Nanobody variants against an archaeal HTH ArsR-type domain-containing protein

Target sequence, possibly one domain of the protein: MEEETNLVKFFGDNPFVRILDSLIDNIGEDYSKKEIQELAGISKASLFSHWAKLEGLNLVKVTRVFGKTKLFTLNTKSQLIKDILKFEARMIEETIPKETISVKA

Starting nanobody, numbered sequentially along the chain: QVQLVESGGGLVQPGGSLRLSCAASGFTFGITAMYWVRQAPGKGPEWLSHMFPRLGLTKYTDSVKGRFTISRDNAKNTLYLQMNSLKPDDTAVYYCVAQLRREPGIFYWGQGTQVTVSS

The two are predicted to dock like this:
């Protein structure tokens, strides 16, 4: 069971955001669409319905091709991705002095 | 399980330098927001510096800006705080703190390392 990230809290829990969360968690790694579907915990239909938007906004890029299979990674050079990561960082900053739970590690 | 172990504290003269280290384990270090927090006797915690993964973004409080530098070594799962031009007011217990993306309401604290700046 995955806990909510700040992106899910702000934008809602939907397949598009779940895909982003999964790629951010695994930044620097590449995956097939099937592997991304599994990482995000979404249906094949949901992946298909949102994939064109991810590509159209340049949020993902192809890294390797094996025959007909493409591997994708989060496009960290995209200004939109940079802004999404900064937004998440800002949400973290806004919560630091407030209702947080401290745990001794 | 999340583990954070600070080291490198000690006694130093005003104007001196120290480098703190925080060995991290039990989570994916390279995607985790990391912080240095200090607590002086009789005062509340002061959040000194933030380091957010993969953004190159760091922030510092005014009291340490220009004197302290946060850095990370992802290959060693280690966070650092370089402290220069130390002042008696910097005397405190310094904590390494982590906030995991999947648990944004929870901050994990290390045991702390004592820094004492005295002439």
């Amino acid at each position: 069971m995955e806990e909510e990230t700040n992106l899910v809290k702000f934008f809602g829990d939907n397949p598009f955001v779940r895909i982003l969360d999964s790629l951010i968690d695994n930044i620097g790694e590449d995956y097939s669409k099937k592997e991304i579907q599994e990482l995000a915990g979404i249906s094949k239909a949901s992946l298909f319905s949102h994939w064109a938007k991810l590509e159209g906004l340049n949020l993902v890029k192809v890294t390797r091709v094996f025959g007909k299979t493409k591997l994708f990674t989060l496009n960290t050079k995209s200004q939109l991705i940079k802004d999404i990561l900064k937004f998440e960082a800002r949400m973290i900053e806004e919560t630091i002095p407030k209702e947080t739970i401290s745990v001794k590690a | 399980q999340v583990q954070l172990v600070e080291s490198g504290g000690g006694l130093v003269q005003p104007g001196g330098s120290l480098r703190l280290s925080c060995a991290a384990s039990g989570f994916t270090f390279g995607i985790t927001a990391m912080y240095w927090v200090r607590q002086a006797p009789g005062k509340g915690p002061e959040w000194l510096s933030h380091m957010f993964p993969r953004l190159g973004l760091t922030k510092y409080t005014d009291s340490v800006k220009g004197r302290f530098t946060i850095s990370r070594d992802n290959a060693k799962n280690t966070l650092y705080l370089q402290m220069n031009s130390l002042k008696p007011d910097d005397t405190a217990v310094y904590y390494c703190v982590a906030q995991l993306r999947r648990e944004p309401g929870i901050f994990y604290w290390g045991q702390g390392t004592q820094v004492t700046v005295s002439s």

All structures and changes in binding described here were computed, and none was measured.

1. R101K/R102L, in CDR3 of the starting nanobody, gave a large predicted loss and was discarded. In the parent, R101 formed salt bridges with target D21, D25 and E88 and a hydrogen bond to the D21 backbone, while R102 paired with target E2 and D25. The variant could not be placed reliably. Shortening one basic side chain and removing the other charge probably weakened the hold on this acidic surface.

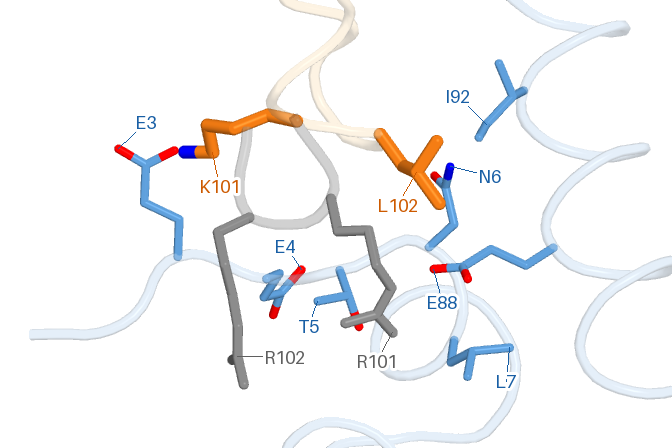
R101K/R102L laid onto the parent's pose near target E3, T5 and E88, with old side chains gray, new ones orange and target residues blue. Here and below, any dashes link polar atoms that lie close in one sampled model; a bond that most other predictions lack is treated as absent in the text.

2. A33T/Y35S, in CDR1, brought a predicted gain and became the parent. Threonine rested against target I92, which alanine had only grazed, whereas serine gave up most of the tyrosine's contact with target I96. Binder R102 gained a backbone hydrogen bond with target E3, and binder P104 reached target K9. Removing the bulky ring may have let the loops settle differently.

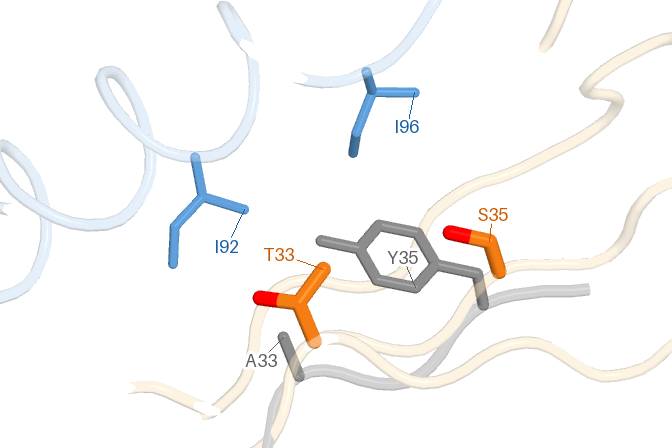
A33T/Y35S with target I92 and I96.

3. E103D, in CDR3, was expected to be a weaker binder and was not kept. The glutamate had no persistent partner, while aspartate lay against target E3 and made a backbone hydrogen bond with target E4. However, binder R102 lost its backbone-to-backbone bond with E3, and binder P104 left target E4 and T5. The shorter acid may have disturbed its neighbours while holding negative charge near the target's acidic N-terminus.

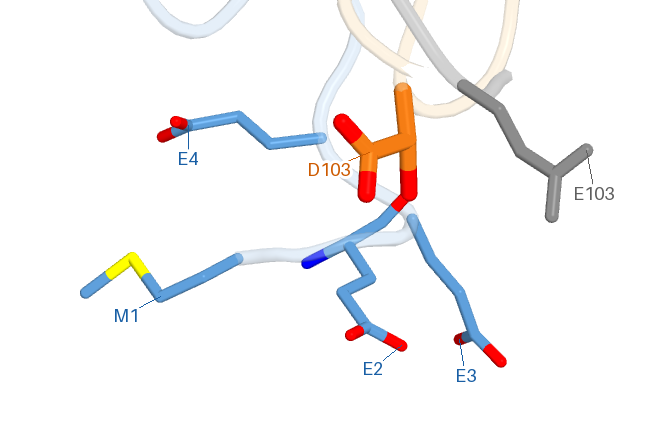
E103D with target M1, E2, E3 and E4.

4. R101K/E103Y produced a large predicted loss, leaving the parent in place. No dependable binding mode emerged. Binder E103 had lacked a stable contact, whereas R101 had engaged target D21, I24, D25 and E88. Losing the arginine was therefore the more obvious explanation, although the added tyrosine could also have interfered.

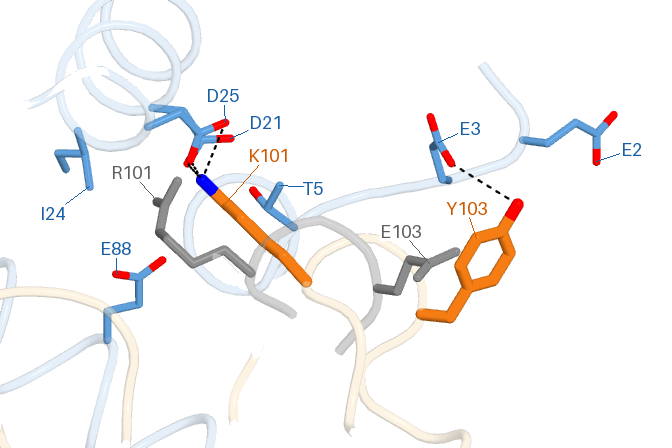
R101K/E103Y with target E3, D21, I24, D25 and E88.

5. R102Y/P104Y, also in CDR3, was rejected as a much weaker predicted binder. The parent's R102 formed a salt bridge with target D25, and its P104 lay along target E4, T5, N6 and K9. The variant's position was uncertain, so the effects could only be inferred: tyrosine could supply neither the arginine's charge nor the proline's restraint on the backbone, and both rings needed room.

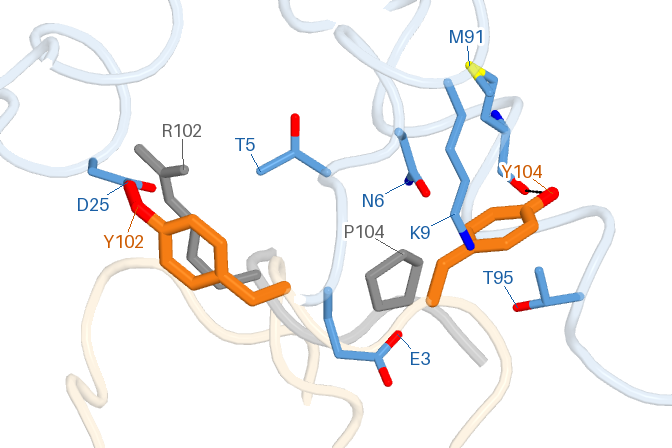
R102Y/P104Y with target E3, T5, N6, K9 and D25.

6. T33N/F52K, spanning CDR1 and CDR2, led to a large predicted loss and was dropped. Binder T33 had touched target I92, and F52 had covered target A89, I92, E93 and I96. No reliable complex was obtained. An amide and a charged amine were probably poor partners for this largely nonpolar helix face, despite the nearby glutamate.

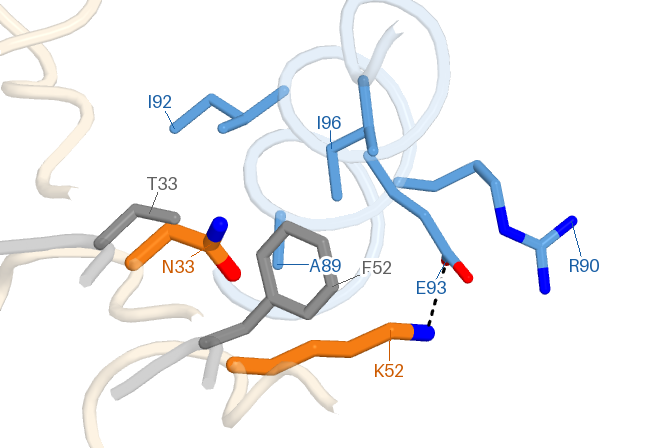
T33N/F52K with target A89, I92, E93 and I96.

7. F52L/R54P, in CDR2, was expected to be a stronger binder and was carried forward. Of the phenylalanine's partners, leucine retained only target E93, and proline kept the arginine's contact with target L85 but not with I27. Meanwhile binder H50 gained a hydrogen bond to E93, and binder I31 reached I27. The smaller side chains may have let these neighbours approach, and proline may have steadied the loop, but the mutations were not tested separately.

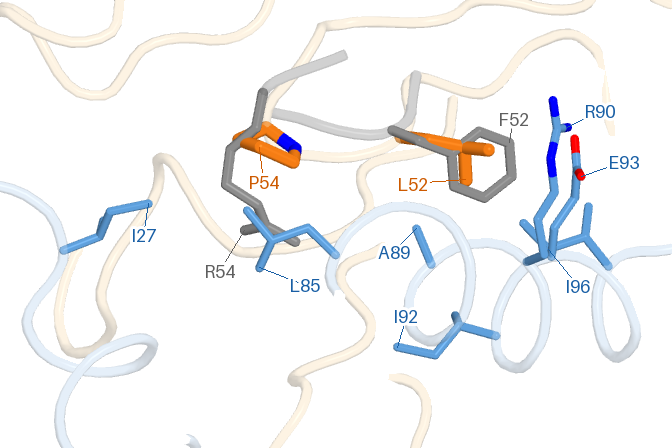
F52L/R54P with target I27, L85, A89, I92 and E93.

8. With R101K/F107A, both in CDR3, the predicted loss was large and the parent was retained. Binder R101 had occupied the site formed by target D21, I24, D25 and E88, and F107 had leaned on target T95. The variant found no convincing placement. Alanine removed a broad nonpolar surface, but the recurrence of R101K in poor variants pointed towards the lysine.

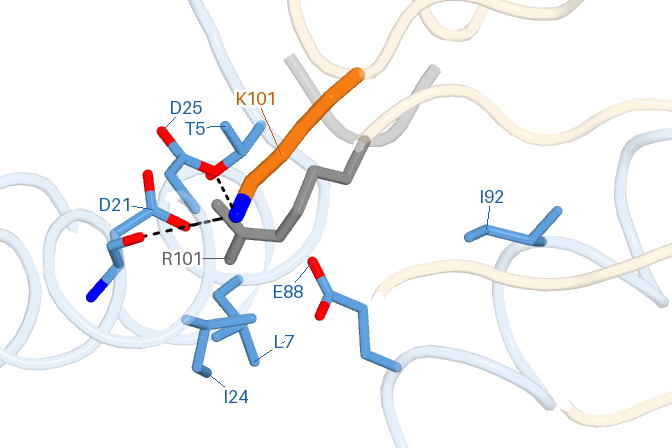
R101K with target D21, I24, D25 and E88.

9. P54L/R101K was expected to bind much more weakly and was set aside. In CDR2, leucine kept the contact with target L85 and added I27, which binder I31 relinquished. Lysine preserved the salt bridges to target D21, D25 and E88 but lost the hydrogen bond to the D21 backbone. This suggested that charge alone could not replace arginine's broad, hydrogen-bonding guanidinium group, although removing the proline may also have mattered.

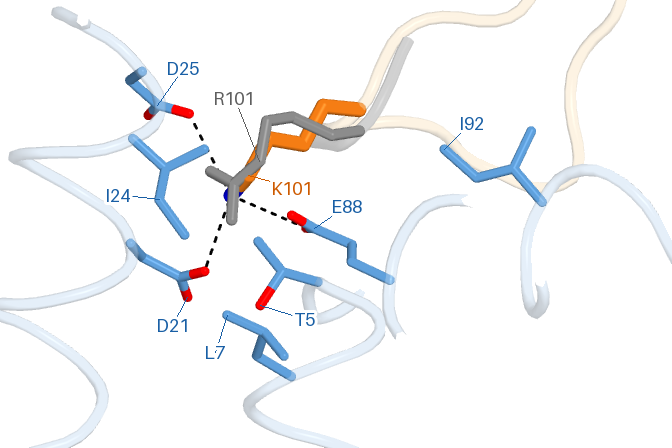
R101K with target L7, D21, I24, D25 and E88.

10. E103Q/G105S, in CDR3, yielded a predicted gain and became the new parent. Glutamine, like the glutamate before it, only brushed the target's N-terminus. Where glycine had made no lasting contact, serine hydrogen-bonded to target E3 through both its backbone and its side chain, and binder P104 also came against E3. Removing a negative charge and adding a hydroxyl donor both plausibly suited this acidic segment.

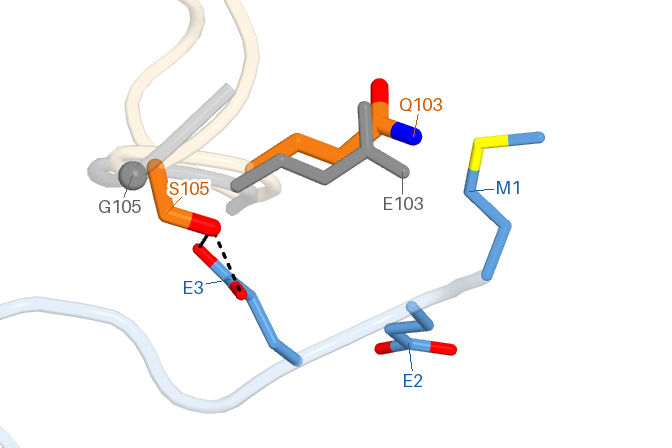
E103Q/G105S with target M1, E2 and E3.

11. A predicted loss followed Q103N/Y108L, which was not adopted. Asparagine sat more closely against target E3 than glutamine had, while binder position 108, at the end of CDR3, had no persistent contact before or after. Binder P104 shifted from target E3 and N6 to I92. As with aspartate in variant 3, a shorter side chain at 103 coincided with displacement of this proline, suggesting that length mattered, though Y108L may have contributed.

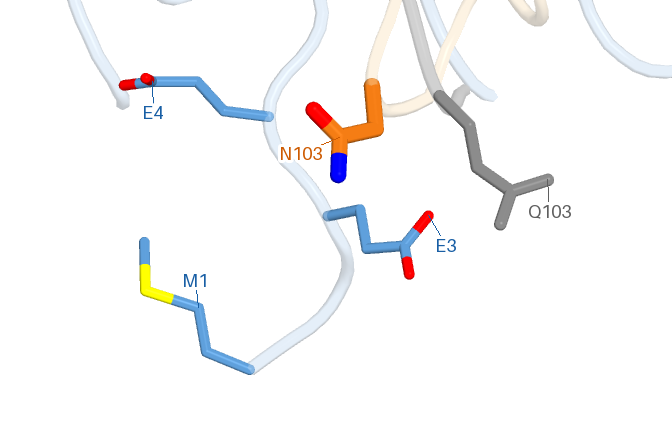
Q103N with target M1, E3 and E4.

12. P104D/S105A was predicted to be a far weaker binder, and the parent stood. Aspartate lost the proline's contacts with target E3 and N6, while alanine gave up the serine's hydrogen bonds to E3 and merely grazed target T95. Binder R101 also lost its bond to the backbone of target D21. A more flexible loop, carrying a new acid near the target's glutamates, probably fitted less well.

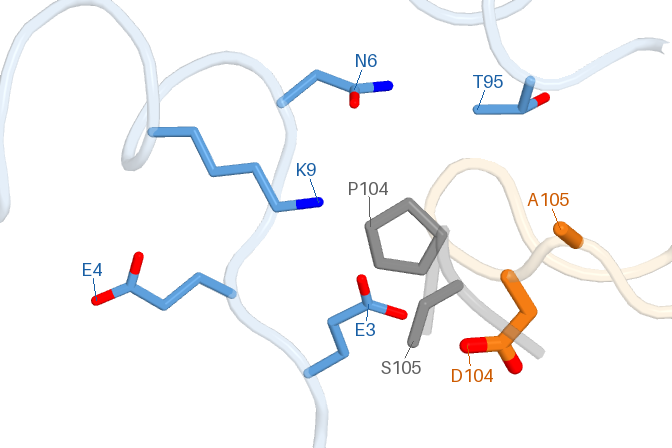
P104D/S105A with target E3, E4, N6, K9 and T95.

13. S105G/F107Y resulted in a predicted loss and was discarded. Glycine kept the backbone hydrogen bond to target E3 but lacked the side-chain bond, and binder P104 moved off E3. Tyrosine bonded to the backbone of target T95, a residue that phenylalanine had touched only lightly. The result was consistent with a useful role for the serine hydroxyl, although a cost from the tyrosine could not be excluded.

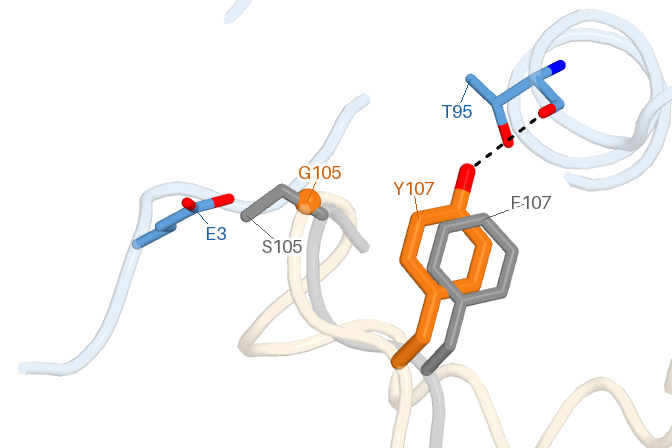
S105G/F107Y with target E3 and T95.

14. T33A left predicted binding essentially unchanged, so threonine was retained. Reverting this CDR1 residue reduced its contact with target I92 to a light touch. That contact thus seemed to contribute little, which suggested that the gain in variant 2 owed more to Y35S, although the surrounding sequence had since changed.

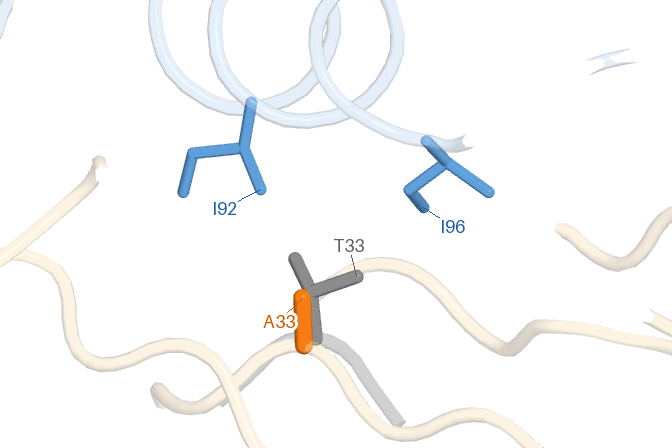
T33A with target I92 and I96.

15. R101W caused a large predicted loss and was rejected. Tryptophan lay against target L7, I24, L85 and E88 and hydrogen-bonded to D21, but the arginine's salt bridges and its bond to the D21 backbone were gone. Binder I31 also lost contact with target D25, and binder R102 with target T5. This single mutation established the position's importance in the predictions, and implied that extra nonpolar contact could not compensate for leaving the acidic cluster without its positive partner.

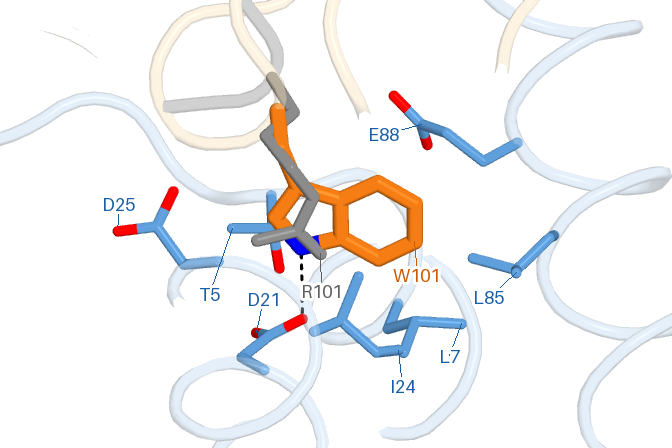
R101W with target L7, D21, I24, D25, L85 and E88.

16. F107W/Y108I was expected to bind about as well as the parent and did not replace it. Tryptophan rested on target I96, where phenylalanine had only skimmed T95, and binder position 108 still had no stable partner. Binder L52, P54 and L55 gained contacts with target I92, I27 and L85, respectively, but binder H50 lost its hydrogen bond to target E93. These changes may have offset one another.

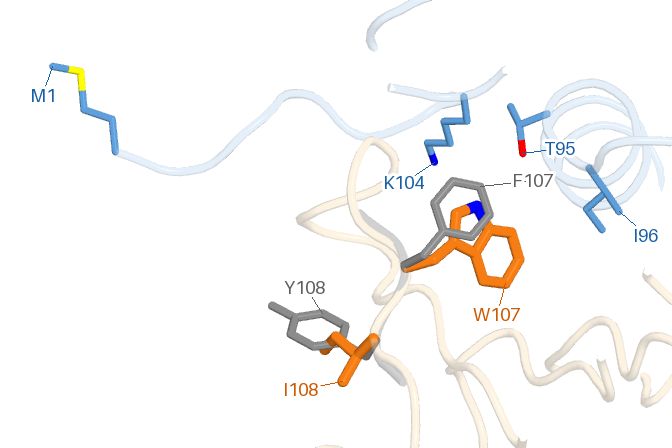
F107W/Y108I with target M1, T95, I96 and K104.

17. P53G, in CDR2, gave a predicted gain and was adopted as the parent. Proline had made only marginal contact with target L85 and A89, and glycine made no lasting contact, so the benefit appeared indirect. Binder P54 reached target I27, binder L55 settled against target L85 and K86, and binder K59 no longer lay near the like charge of target R90. Glycine's backbone freedom probably let the loop fit the helix more closely.

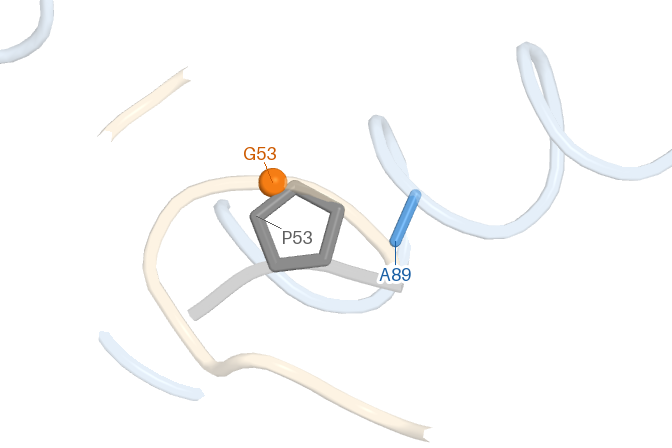
P53G with target A89.

18. I106T, in CDR3, made no appreciable difference to predicted binding and was not carried forward. Isoleucine had no consistent partner, and threonine came only just within reach of target E3. Binder K59 again approached target R90, without evident cost. Position 106 seemed peripheral enough to accept either a nonpolar or a polar side chain.

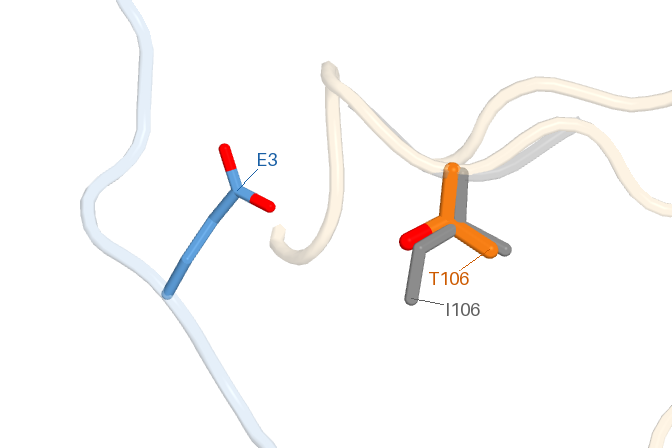
I106T with target E3.

19. T33I/R101K was expected to be a much weaker binder, and the parent was kept. Isoleucine maintained the contact with target I92. Lysine again paired with target D21, D25 and E88 but missed the D21 backbone, and binder P104 lost contact with target N6. Although R101K was never tested alone, every variant containing it showed a large predicted loss, making it the likelier cause.

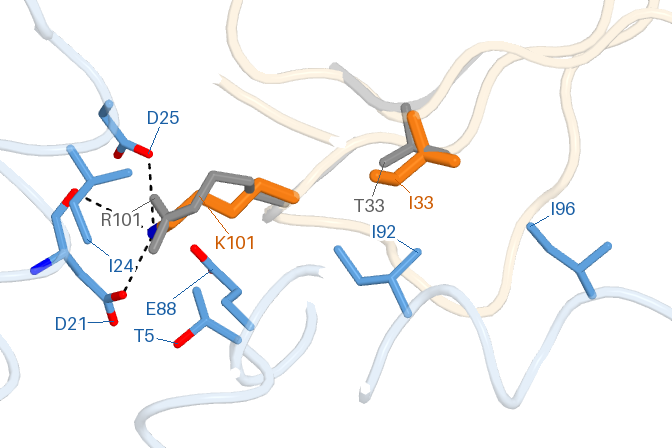
T33I/R101K with target D21, D25, E88, I92 and I96.

The best design overall was variant 17, which carried A33T/Y35S/F52L/P53G/R54P/E103Q/G105S. Its interface was modelled with confidence, and it was expected to be a much stronger binder than the starting nanobody.

Final sequence: QVQLVESGGGLVQPGGSLRLSCAASGFTFGITTMSWVRQAPGKGPEWLSHMLGPLGLTKYTDSVKGRFTISRDNAKNTLYLQMNSLKPDDTAVYYCVAQLRRQPSIFYWGQGTQVTVSS

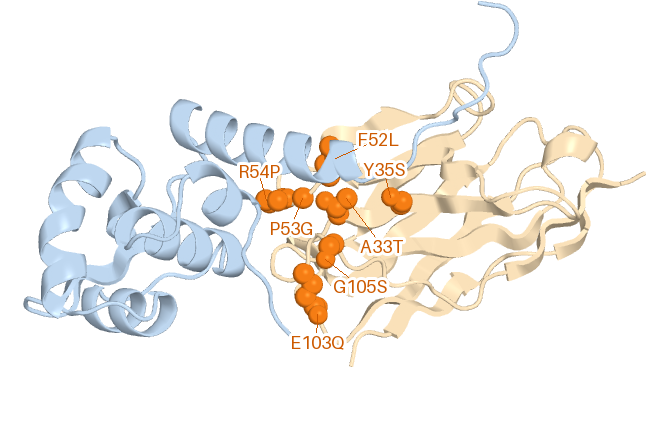
The final complex, with the target pale blue, the binder pale orange and side chains that differ from the start shown as orange spheres.

Above all, the predictions favored arginine at binder position 101, where it paired with target D21, D25 and E88 and reached the D21 backbone. The rest of CDR3 addressed the target's acidic N-terminus. Here the preferred combination was arginine at 102, which also paired with target D25, neutral glutamine at 103, proline at 104 against target E3 and N6, and serine at 105 donating hydrogen bonds to E3.

Along the target helix from L85 to E93 and the adjoining I96, the predictions favored moderately sized nonpolar side chains, namely binder L52, P54 and L55, with a flexible glycine at 53 and a small residue at 35. Binder H50 and K59 supplied polar partners for target E93, and framework W47 covered target I96 and P97. Binder positions 33 and 106 to 108 tolerated some substitutions.

The predictions argued most clearly against replacing binder R101, even with lysine. They also disfavored shorter side chains at 103 and, on the evidence of paired mutations only, replacing R102 or P104, removing the hydroxyl at 105, and bringing an amide and a charge to positions 33 and 52 on the nonpolar helix face.